# Side-chain recognition between a minibinder and a YbgC/YbaW thioester hydrolase

Target, a YbgC/YbaW family acyl-CoA thioester hydrolase from Bacillales: MIRTEARYDLDMIVTWGDCDAAGISYYAKNFDWFTNGRMRLLESYGLPYMSAFHHQGISLVCLTADCQYKKMLRPEERVTLSTWISSLTRSRMAFSYQLYKEGGVLAAEGMTTHAYVDEHGQPVNLEKRHPELWNQLTETHRQRSEQVREGGGSTHA

Starting binder, 85 residues: SRPRGPDESGLTVRVESISPNEVDVFIRSPRITREKVDRVRRDMLPEGVELELRPDGEVVLYIRSDRPIDDPHAGLDIIRFLFRP

A model of the two together, with the target as the first chain:
Amino acid sequence: MIRTEARYDLDMIVTWGDCDAAGISYYAKNFDWFTNGRMRLLESYGLPYMSAFHHQGISLVCLTADCQYKKMLRPEERVTLSTWISSLTRSRMAFSYQLYKEGGVLAAEGMTTHAYVDEHGQPVNLEKRHPELWNQLTETHRQRSEQVREGGGSTHA
Amino acid sequence: SRPRGPDESGLTVRVESISPNEVDVFIRSPRITREKVDRVRRDMLPEGVELELRPDGEVVLYIRSDRPIDDPHAGLDIIRFLFRP
Repeated sequence: MIRTEARYDLDMIVTWGDCDAAGISYYAKNFDWFTNGRMRLLESYGLPYMSAFHHQGISLVCLTADCQYKKMLRPEERVTLSTWISSLTRSRMAFSYQLYKEGGVLAAEGMTTHAYVDEHGQPVNLEKRHPELWNQLTETHRQRSEQVREGGGSTHA
Repeated sequence: SRPRGPDESGLTVRVESISPNEVDVFIRSPRITREKVDRVRRDMLPEGVELELRPDGEVVLYIRSDRPIDDPHAGLDIIRFLFRP
């Protein structure tokens, strides 16, 4: 499978607390895992959420979240959550997620979209409100996306 | 037993925040039946939650609260019931 996105991979183990007899508890856990994945991705950009956004007076407010569940998960299974920024504008950031079981089997996938808001809950243009944050975010995203494409292309060429 | 394919679970969940106090949850699953939906409507709707079953089988929860709604767990008990075999 060709990966063309700058992904952050988080390995985890499904616990007994993550499951019930119907397997539905992983629905709720997937959204919690999505949140952890996006926070870890931002940290890997050099932009930990608390220091780079929240303490600078900017929050990411979730506008939409979706998940498609393809395979059931069982306790003690090892899974990998891949997270990446799938859309980045001055007013919105979107993240995409894919959850893999061992052997590369896709168990779930989803997306979240977020607005930037100030401490009063008002939408902001990130470039205008925090130009240094915007520049670091977009330059890091550009560099990582370019490196993935070059490496992936070289690997498959 | 039945073949297992990419859509075996078949559950999809989409959450849309209309405002901090207003969330819509869209649920699709082949395990949803009219009997289950009728049970939820009768016995399981908390205050501030309304349920619509659309003609194509999608269930929508309209969740309204006097406090901000924490996103990832909205409607979880209802989703758990609807998805049960």

The site comprised a target strand, V61 to Y69, the loop following it, and a neighboring loop and helix spanning D20 to D32. The binder's first strand paired with the target strand through backbone hydrogen bonds, while its second helix lay against target I24, Y27 and A28. All structures and binding outcomes here were predicted, not measured. Each mutant was made from, and compared with, the best design so far, called the incumbent.

## 1. S9D/R14H/H73R

Binder loop residue S9 hydrogen-bonded to the target Y69 backbone, strand residue R14 touched target D66, and helix residue H73 touched target A28. Against the incumbent, the predicted outcome was a wash. H14 hydrogen-bonded to target D66 and R73 formed a salt bridge with target D32, but D9 had no stable partner, so gains and losses may have cancelled.

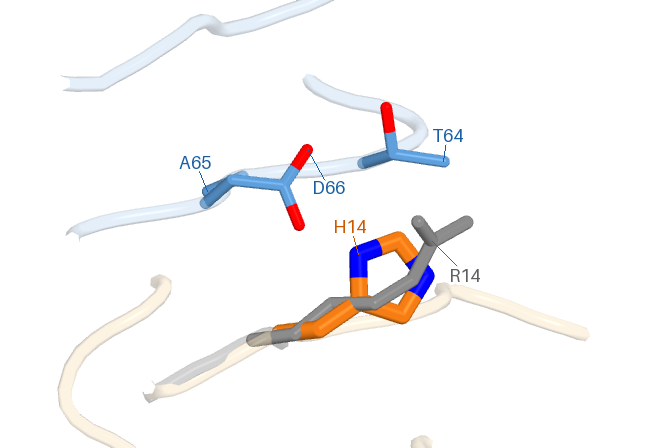
R14H beside target T64, A65 and D66, with the old side chain gray, the new one orange and target residues blue. Here and below, any dashes link polar atoms that lie close in one sampled model; the discussion ignores those that don't recur across predictions.

## 2. E16L

E16, in the binder's first strand, only grazed target L63 and T64. All told, the mutant was predicted to bind no differently. Leucine remained just as peripheral, probably burying too little surface to matter.

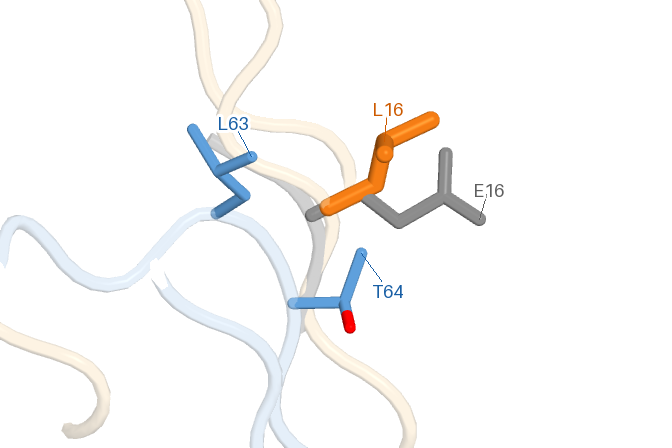
E16L beside target L63 and T64.

## 3. S9V

Binder S9, just ahead of the first strand, offered a hydrogen bond to the target Y69 backbone. The mutant was predicted to gain affinity and became the incumbent. Valine nestled against target Y69, K70, K71 and M72 and paired its backbone with K70, while binder D7 gained a salt bridge to target R74. A compact nonpolar group apparently suited this surface, where even the lysines offer hydrocarbon stems.

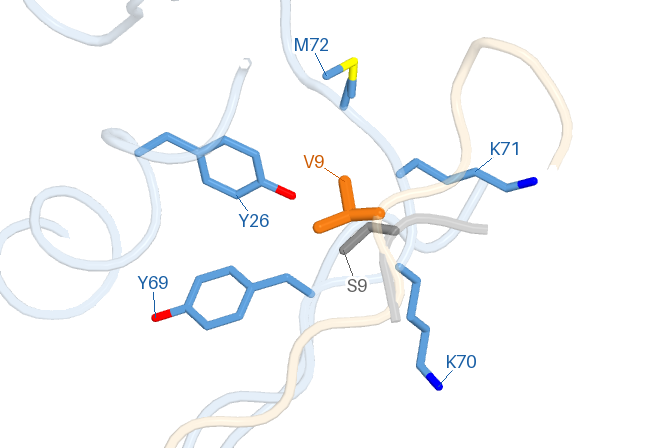
S9V among target Y26, Y69, K70, K71 and M72.

## 4. R14M

Binder R14 lay against D66 on the target strand. With methionine in its place, computed affinity held. M14 kept that contact, suggesting that the positive charge contributed little in this setting.

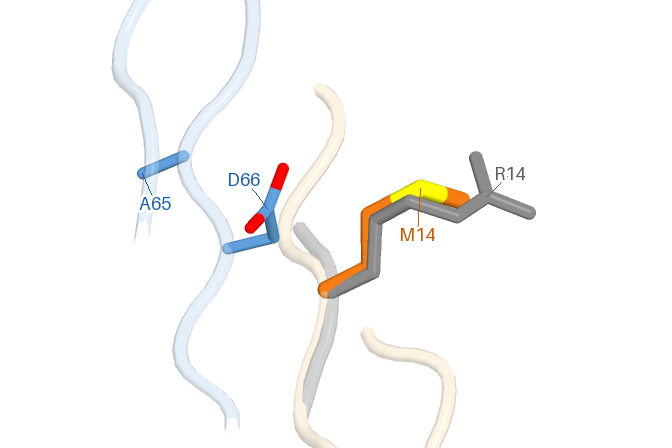
R14M beside target A65 and D66.

## 5. F83M

F83, in the binder's second helix, rested on target I24. The mutant was modelled as a stronger binder, and the mutation was carried forward. Methionine touched the same residue. Its flexible chain may have fitted more comfortably than a rigid ring, but the contacts alone did not explain the gain.

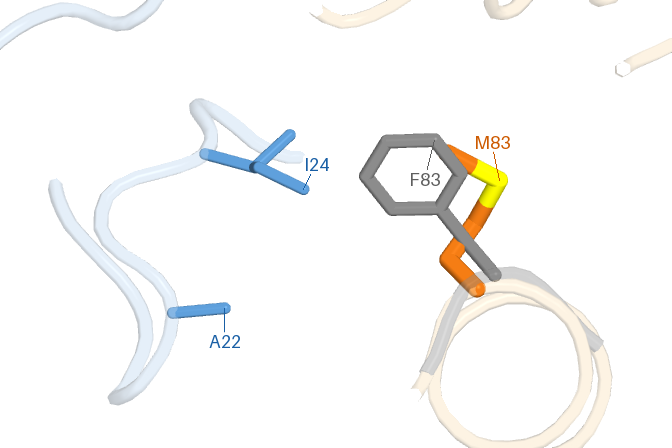
F83M near target A22 and I24.

## 6. S17R

Binder strand residue S17 touched target L63 and paired with its backbone. In the prediction, the mutation appeared neutral. Arginine added a hydrogen bond to the target C62 backbone and contacts around target Y27 shifted, without evident net benefit.

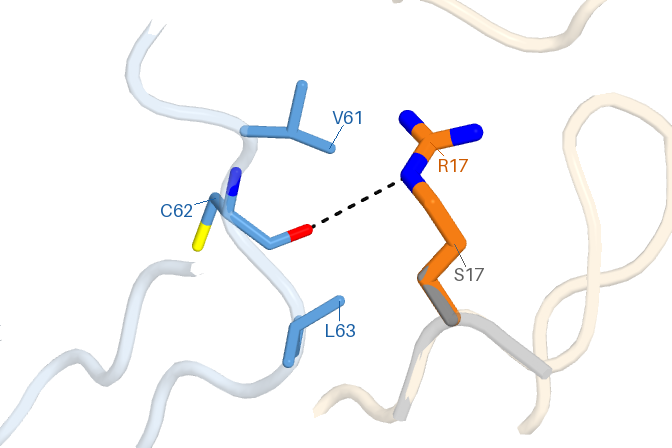
S17R beside target V61, C62 and L63.

## 7. D7A/H73Y/A74T

Binder loop residue D7 paired with the target M72 backbone and formed a salt bridge with target R74. In the binder helix, H73 touched target A28 and the A74 backbone hydrogen-bonded to target Y27. The predicted outcome was a large loss. A7 kept only its backbone bond, Y73 still met target A28, and T74 made no lasting contact. Losing the salt bridge was a plausible cause, though no mutant isolated it.

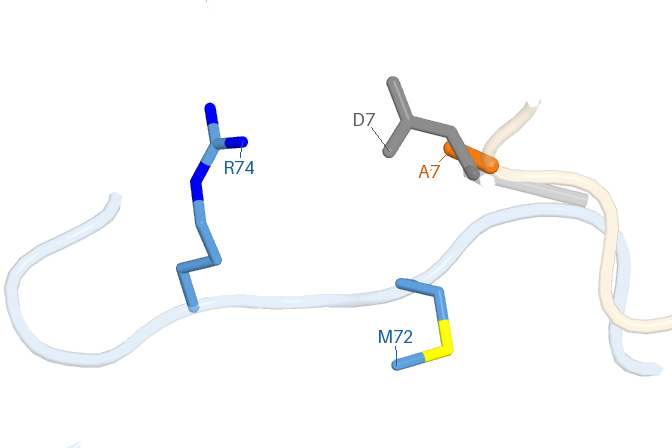
D7A beside target M72 and R74.

## 8. E8D/H73D/A74R

Binder loop residue E8 formed a salt bridge with target K71, while binder H73 and A74 met target A28 and Y27, respectively. Overall, the mutant was expected to bind much like the incumbent. D8 preserved the bridge, D73 only skimmed target A28, and R74 disengaged. The original contacts at binder positions 73 and 74 therefore seemed dispensable.

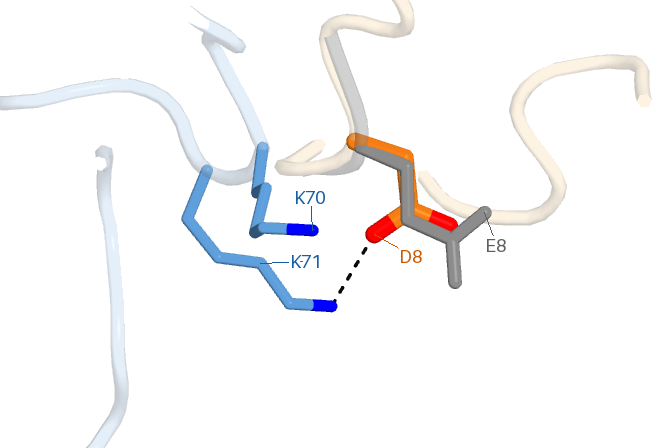
E8D beside target K70 and K71.

## 9. L11I/A74L/R80A

Binder strand residue L11 met target Y69 through both backbone and side chain. Binder A74 bonded to target Y27, and R80, further along the helix, had no stable partner in this incumbent. The mutant was predicted to lose affinity. I11 retained the contacts with target Y69, L74 lost the hydrogen bond, and A80 brushed target I24. Altered shape at position 11 may have contributed, but the mutations could not be separated.

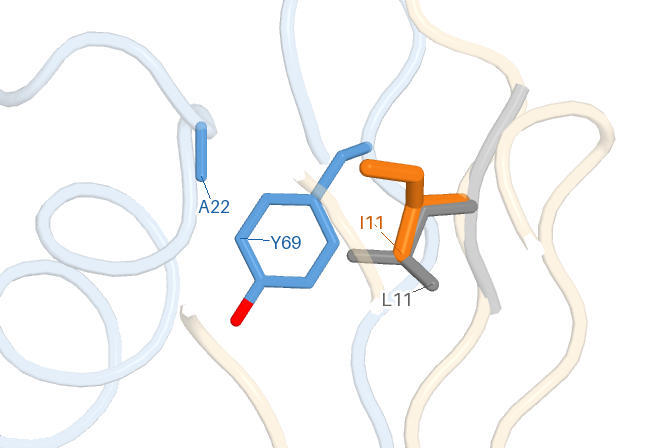
L11I with target A22 and Y69.

## 10. S17R/D71L/R80H

Binder S17 paired with target L63, whereas binder loop residue D71 and helix residue R80 made no persistent contact. With these mutations, predicted affinity increased, and all three passed into the incumbent. H80 hydrogen-bonded to target D20 and settled against target I24, Y26 and Y27. R17 bonded to the target C62 backbone, and L71 grazed target F31 and D32. Since S17R alone had been neutral, the histidine ring, able both to pack and to hydrogen-bond, was the likeliest contributor, though it was not tested singly.

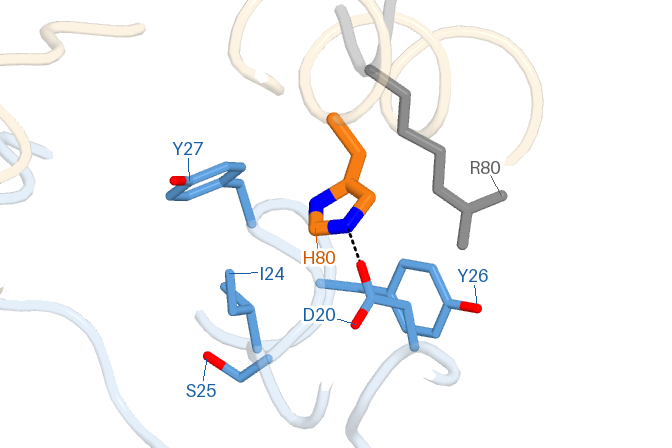
R80H among target D20, I24, S25, Y26 and Y27.

## 11. L11I

Binder L11 now lay against both target Y27 and Y69. The mutant was modelled as a far weaker binder. Isoleucine kept target Y69 but lost Y27, and binder V9 and H80 also parted from that tyrosine. Moving the side-chain branch closer to the backbone probably disturbed a closely fitted cluster.

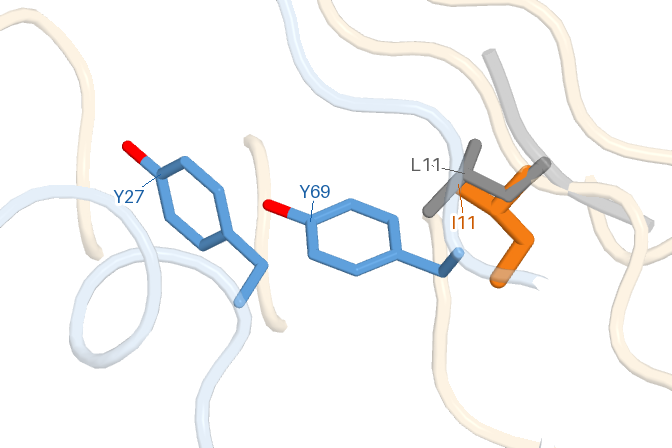
L11I beside target Y27 and Y69.

## 12. L11V/T12Q/M83D

Binder L11 touched target Y27 and Y69, its neighbor T12 skimmed target C67 and Q68, and binder M83 now rested on target Y27. The mutations appeared to compromise predicted binding severely. V11 still reached both tyrosines and Q12 met target Q68, but D83 disengaged, and the salt bridges of binder D7 and E8 disappeared. A smaller residue at 11 or a charge facing nonpolar surface at 83 could have been responsible.

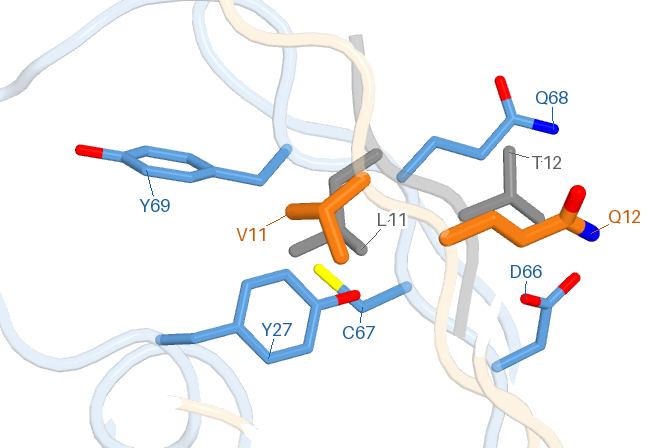
L11V/T12Q with target Y27, D66, C67, Q68 and Y69.

## 13. V15A

Binder strand residue V15 touched target A65 and paired with its backbone. Relative to the incumbent, the computed outcome was a wash. Alanine kept only the backbone bond, while binder L71 gained contact with target T64 and A65, perhaps compensating for the lost bulk.

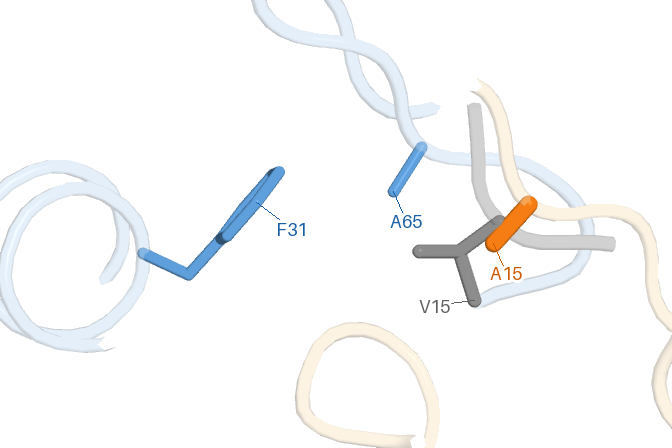
V15A near target F31 and A65.

## 14. L11M

The incumbent's L11 spanned target Y27 and Y69. All told, the mutant was predicted to bind far more weakly. Methionine reached both rings, and although binder H80 lost its packing against target D20, the contacts did not readily explain so large a drop. Leucine's exact shape seemed to matter beyond its hydrophobicity.

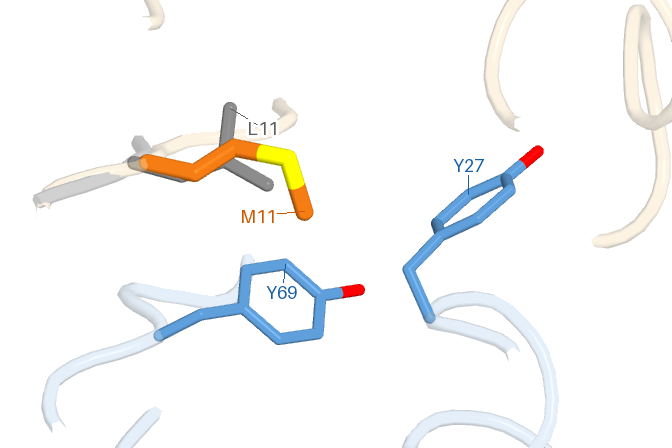
L11M beside target Y27 and Y69.

## 15. V9S

Binder V9 sat against target Y27 and the stretch from Y69 to M72. The mutant was expected to lose a great deal of affinity. Serine scarcely reached target Y69 and K70, and the salt bridges to target K71 and R74 were lost. This supported the inference that valine held the surrounding binder loop in place.

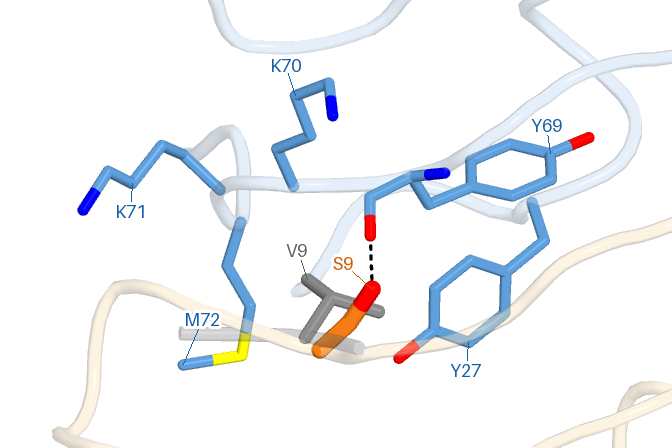
V9S among target Y27, Y69, K70, K71 and M72.

## 16. T12Y/V15L

On the binder strand, T12 lightly touched target C67 and Q68, and V15 met target A65. As a result of the mutations, computed affinity increased, and the mutant became the incumbent. Y12 lay along target D66, C67 and Q68 and hydrogen-bonded to D66, which also gained a salt bridge from binder R14. L15 kept its backbone pairing and reached target F31. The larger side chains probably buried more surface, though neither could be credited alone.

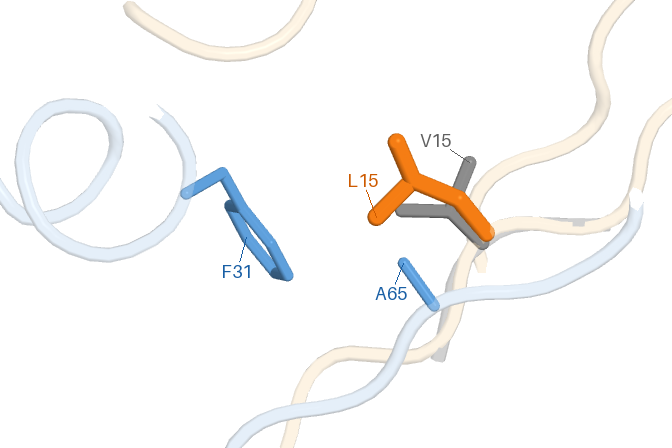
V15L near target F31 and A65.

## 17. L11F

Binder L11 contacted target Y27 and Y69, with backbone hydrogen bonds to target Q68 and Y69. The mutant was modelled as a weaker binder than the incumbent. Phenylalanine retained only target Y69, and binder Y12 lost its hydrogen bond to target D66. The ring presumably fitted poorly in a space suited to leucine.

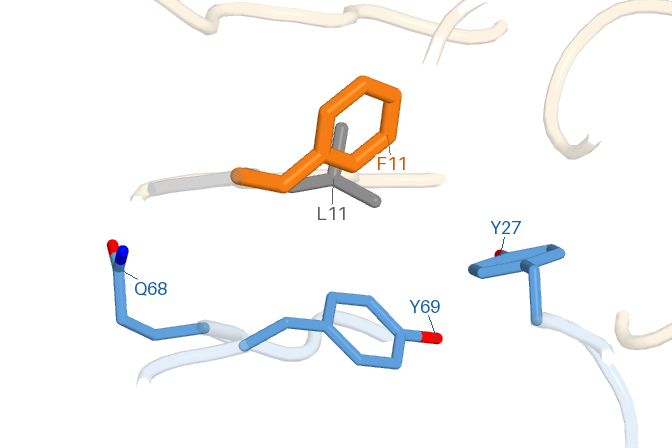
L11F beside target Y27, Q68 and Y69.

## 18. L76E

L76, in the binder's second helix, rested on target A28. The mutation appeared neutral for predicted binding. Glutamate kept the contact, possibly through its hydrocarbon stem with the charge left exposed to solvent.

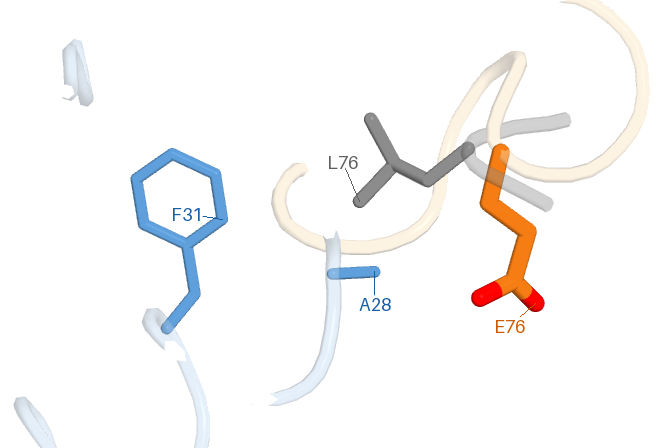
L76E near target A28 and F31.

## What the target wants from a binder

The best design was mutant 16, which carried S9V/T12Y/V15L/S17R/D71L/R80H/F83M and was predicted to bind far better than the start.

Final sequence: SRPRGPDEVGLYVRLERISPNEVDVFIRSPRITREKVDRVRRDMLPEGVELELRPDGEVVLYIRSDRPIDLPHAGLDIIHFLMRP

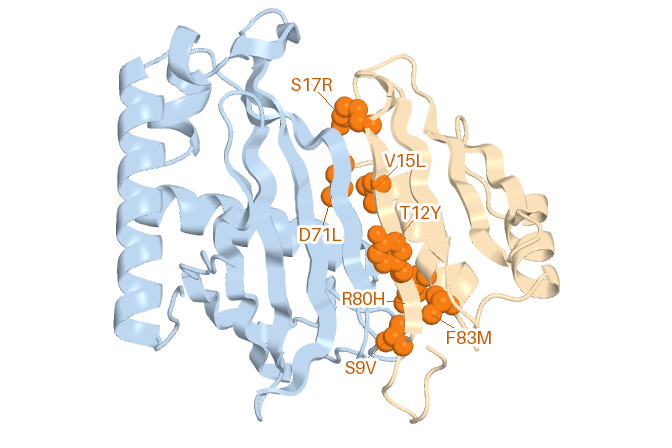
The final complex, with the target pale blue, the binder pale orange and side chains that differ from the start as orange spheres.

The predictions favored a binder strand paired with target L63 to Y69 and anchored by two closely fitted nonpolar residues: valine at binder position 9 against the target loop, and leucine at 11 against target Y27 and Y69. Acidic residues at binder positions 7 and 8 complemented target R74 and K71. Tyrosine at 12 and leucine at 15 were favored as a pair, covering the target strand and target F31. On the binder helix, the models preferred methionine at 83 and, within a combined change, histidine at 80 beside target D20.

The predictions argued against serine at binder position 9 and against replacing L11, even with isoleucine, methionine or phenylalanine. Removing the acid at 7 or introducing one at 83 was also suspect, although each was tested only alongside other mutations. Binder positions 14, 16, 17 and 76 tolerated the single substitutions tried, and an added hydrogen bond or salt bridge did not necessarily raise predicted affinity.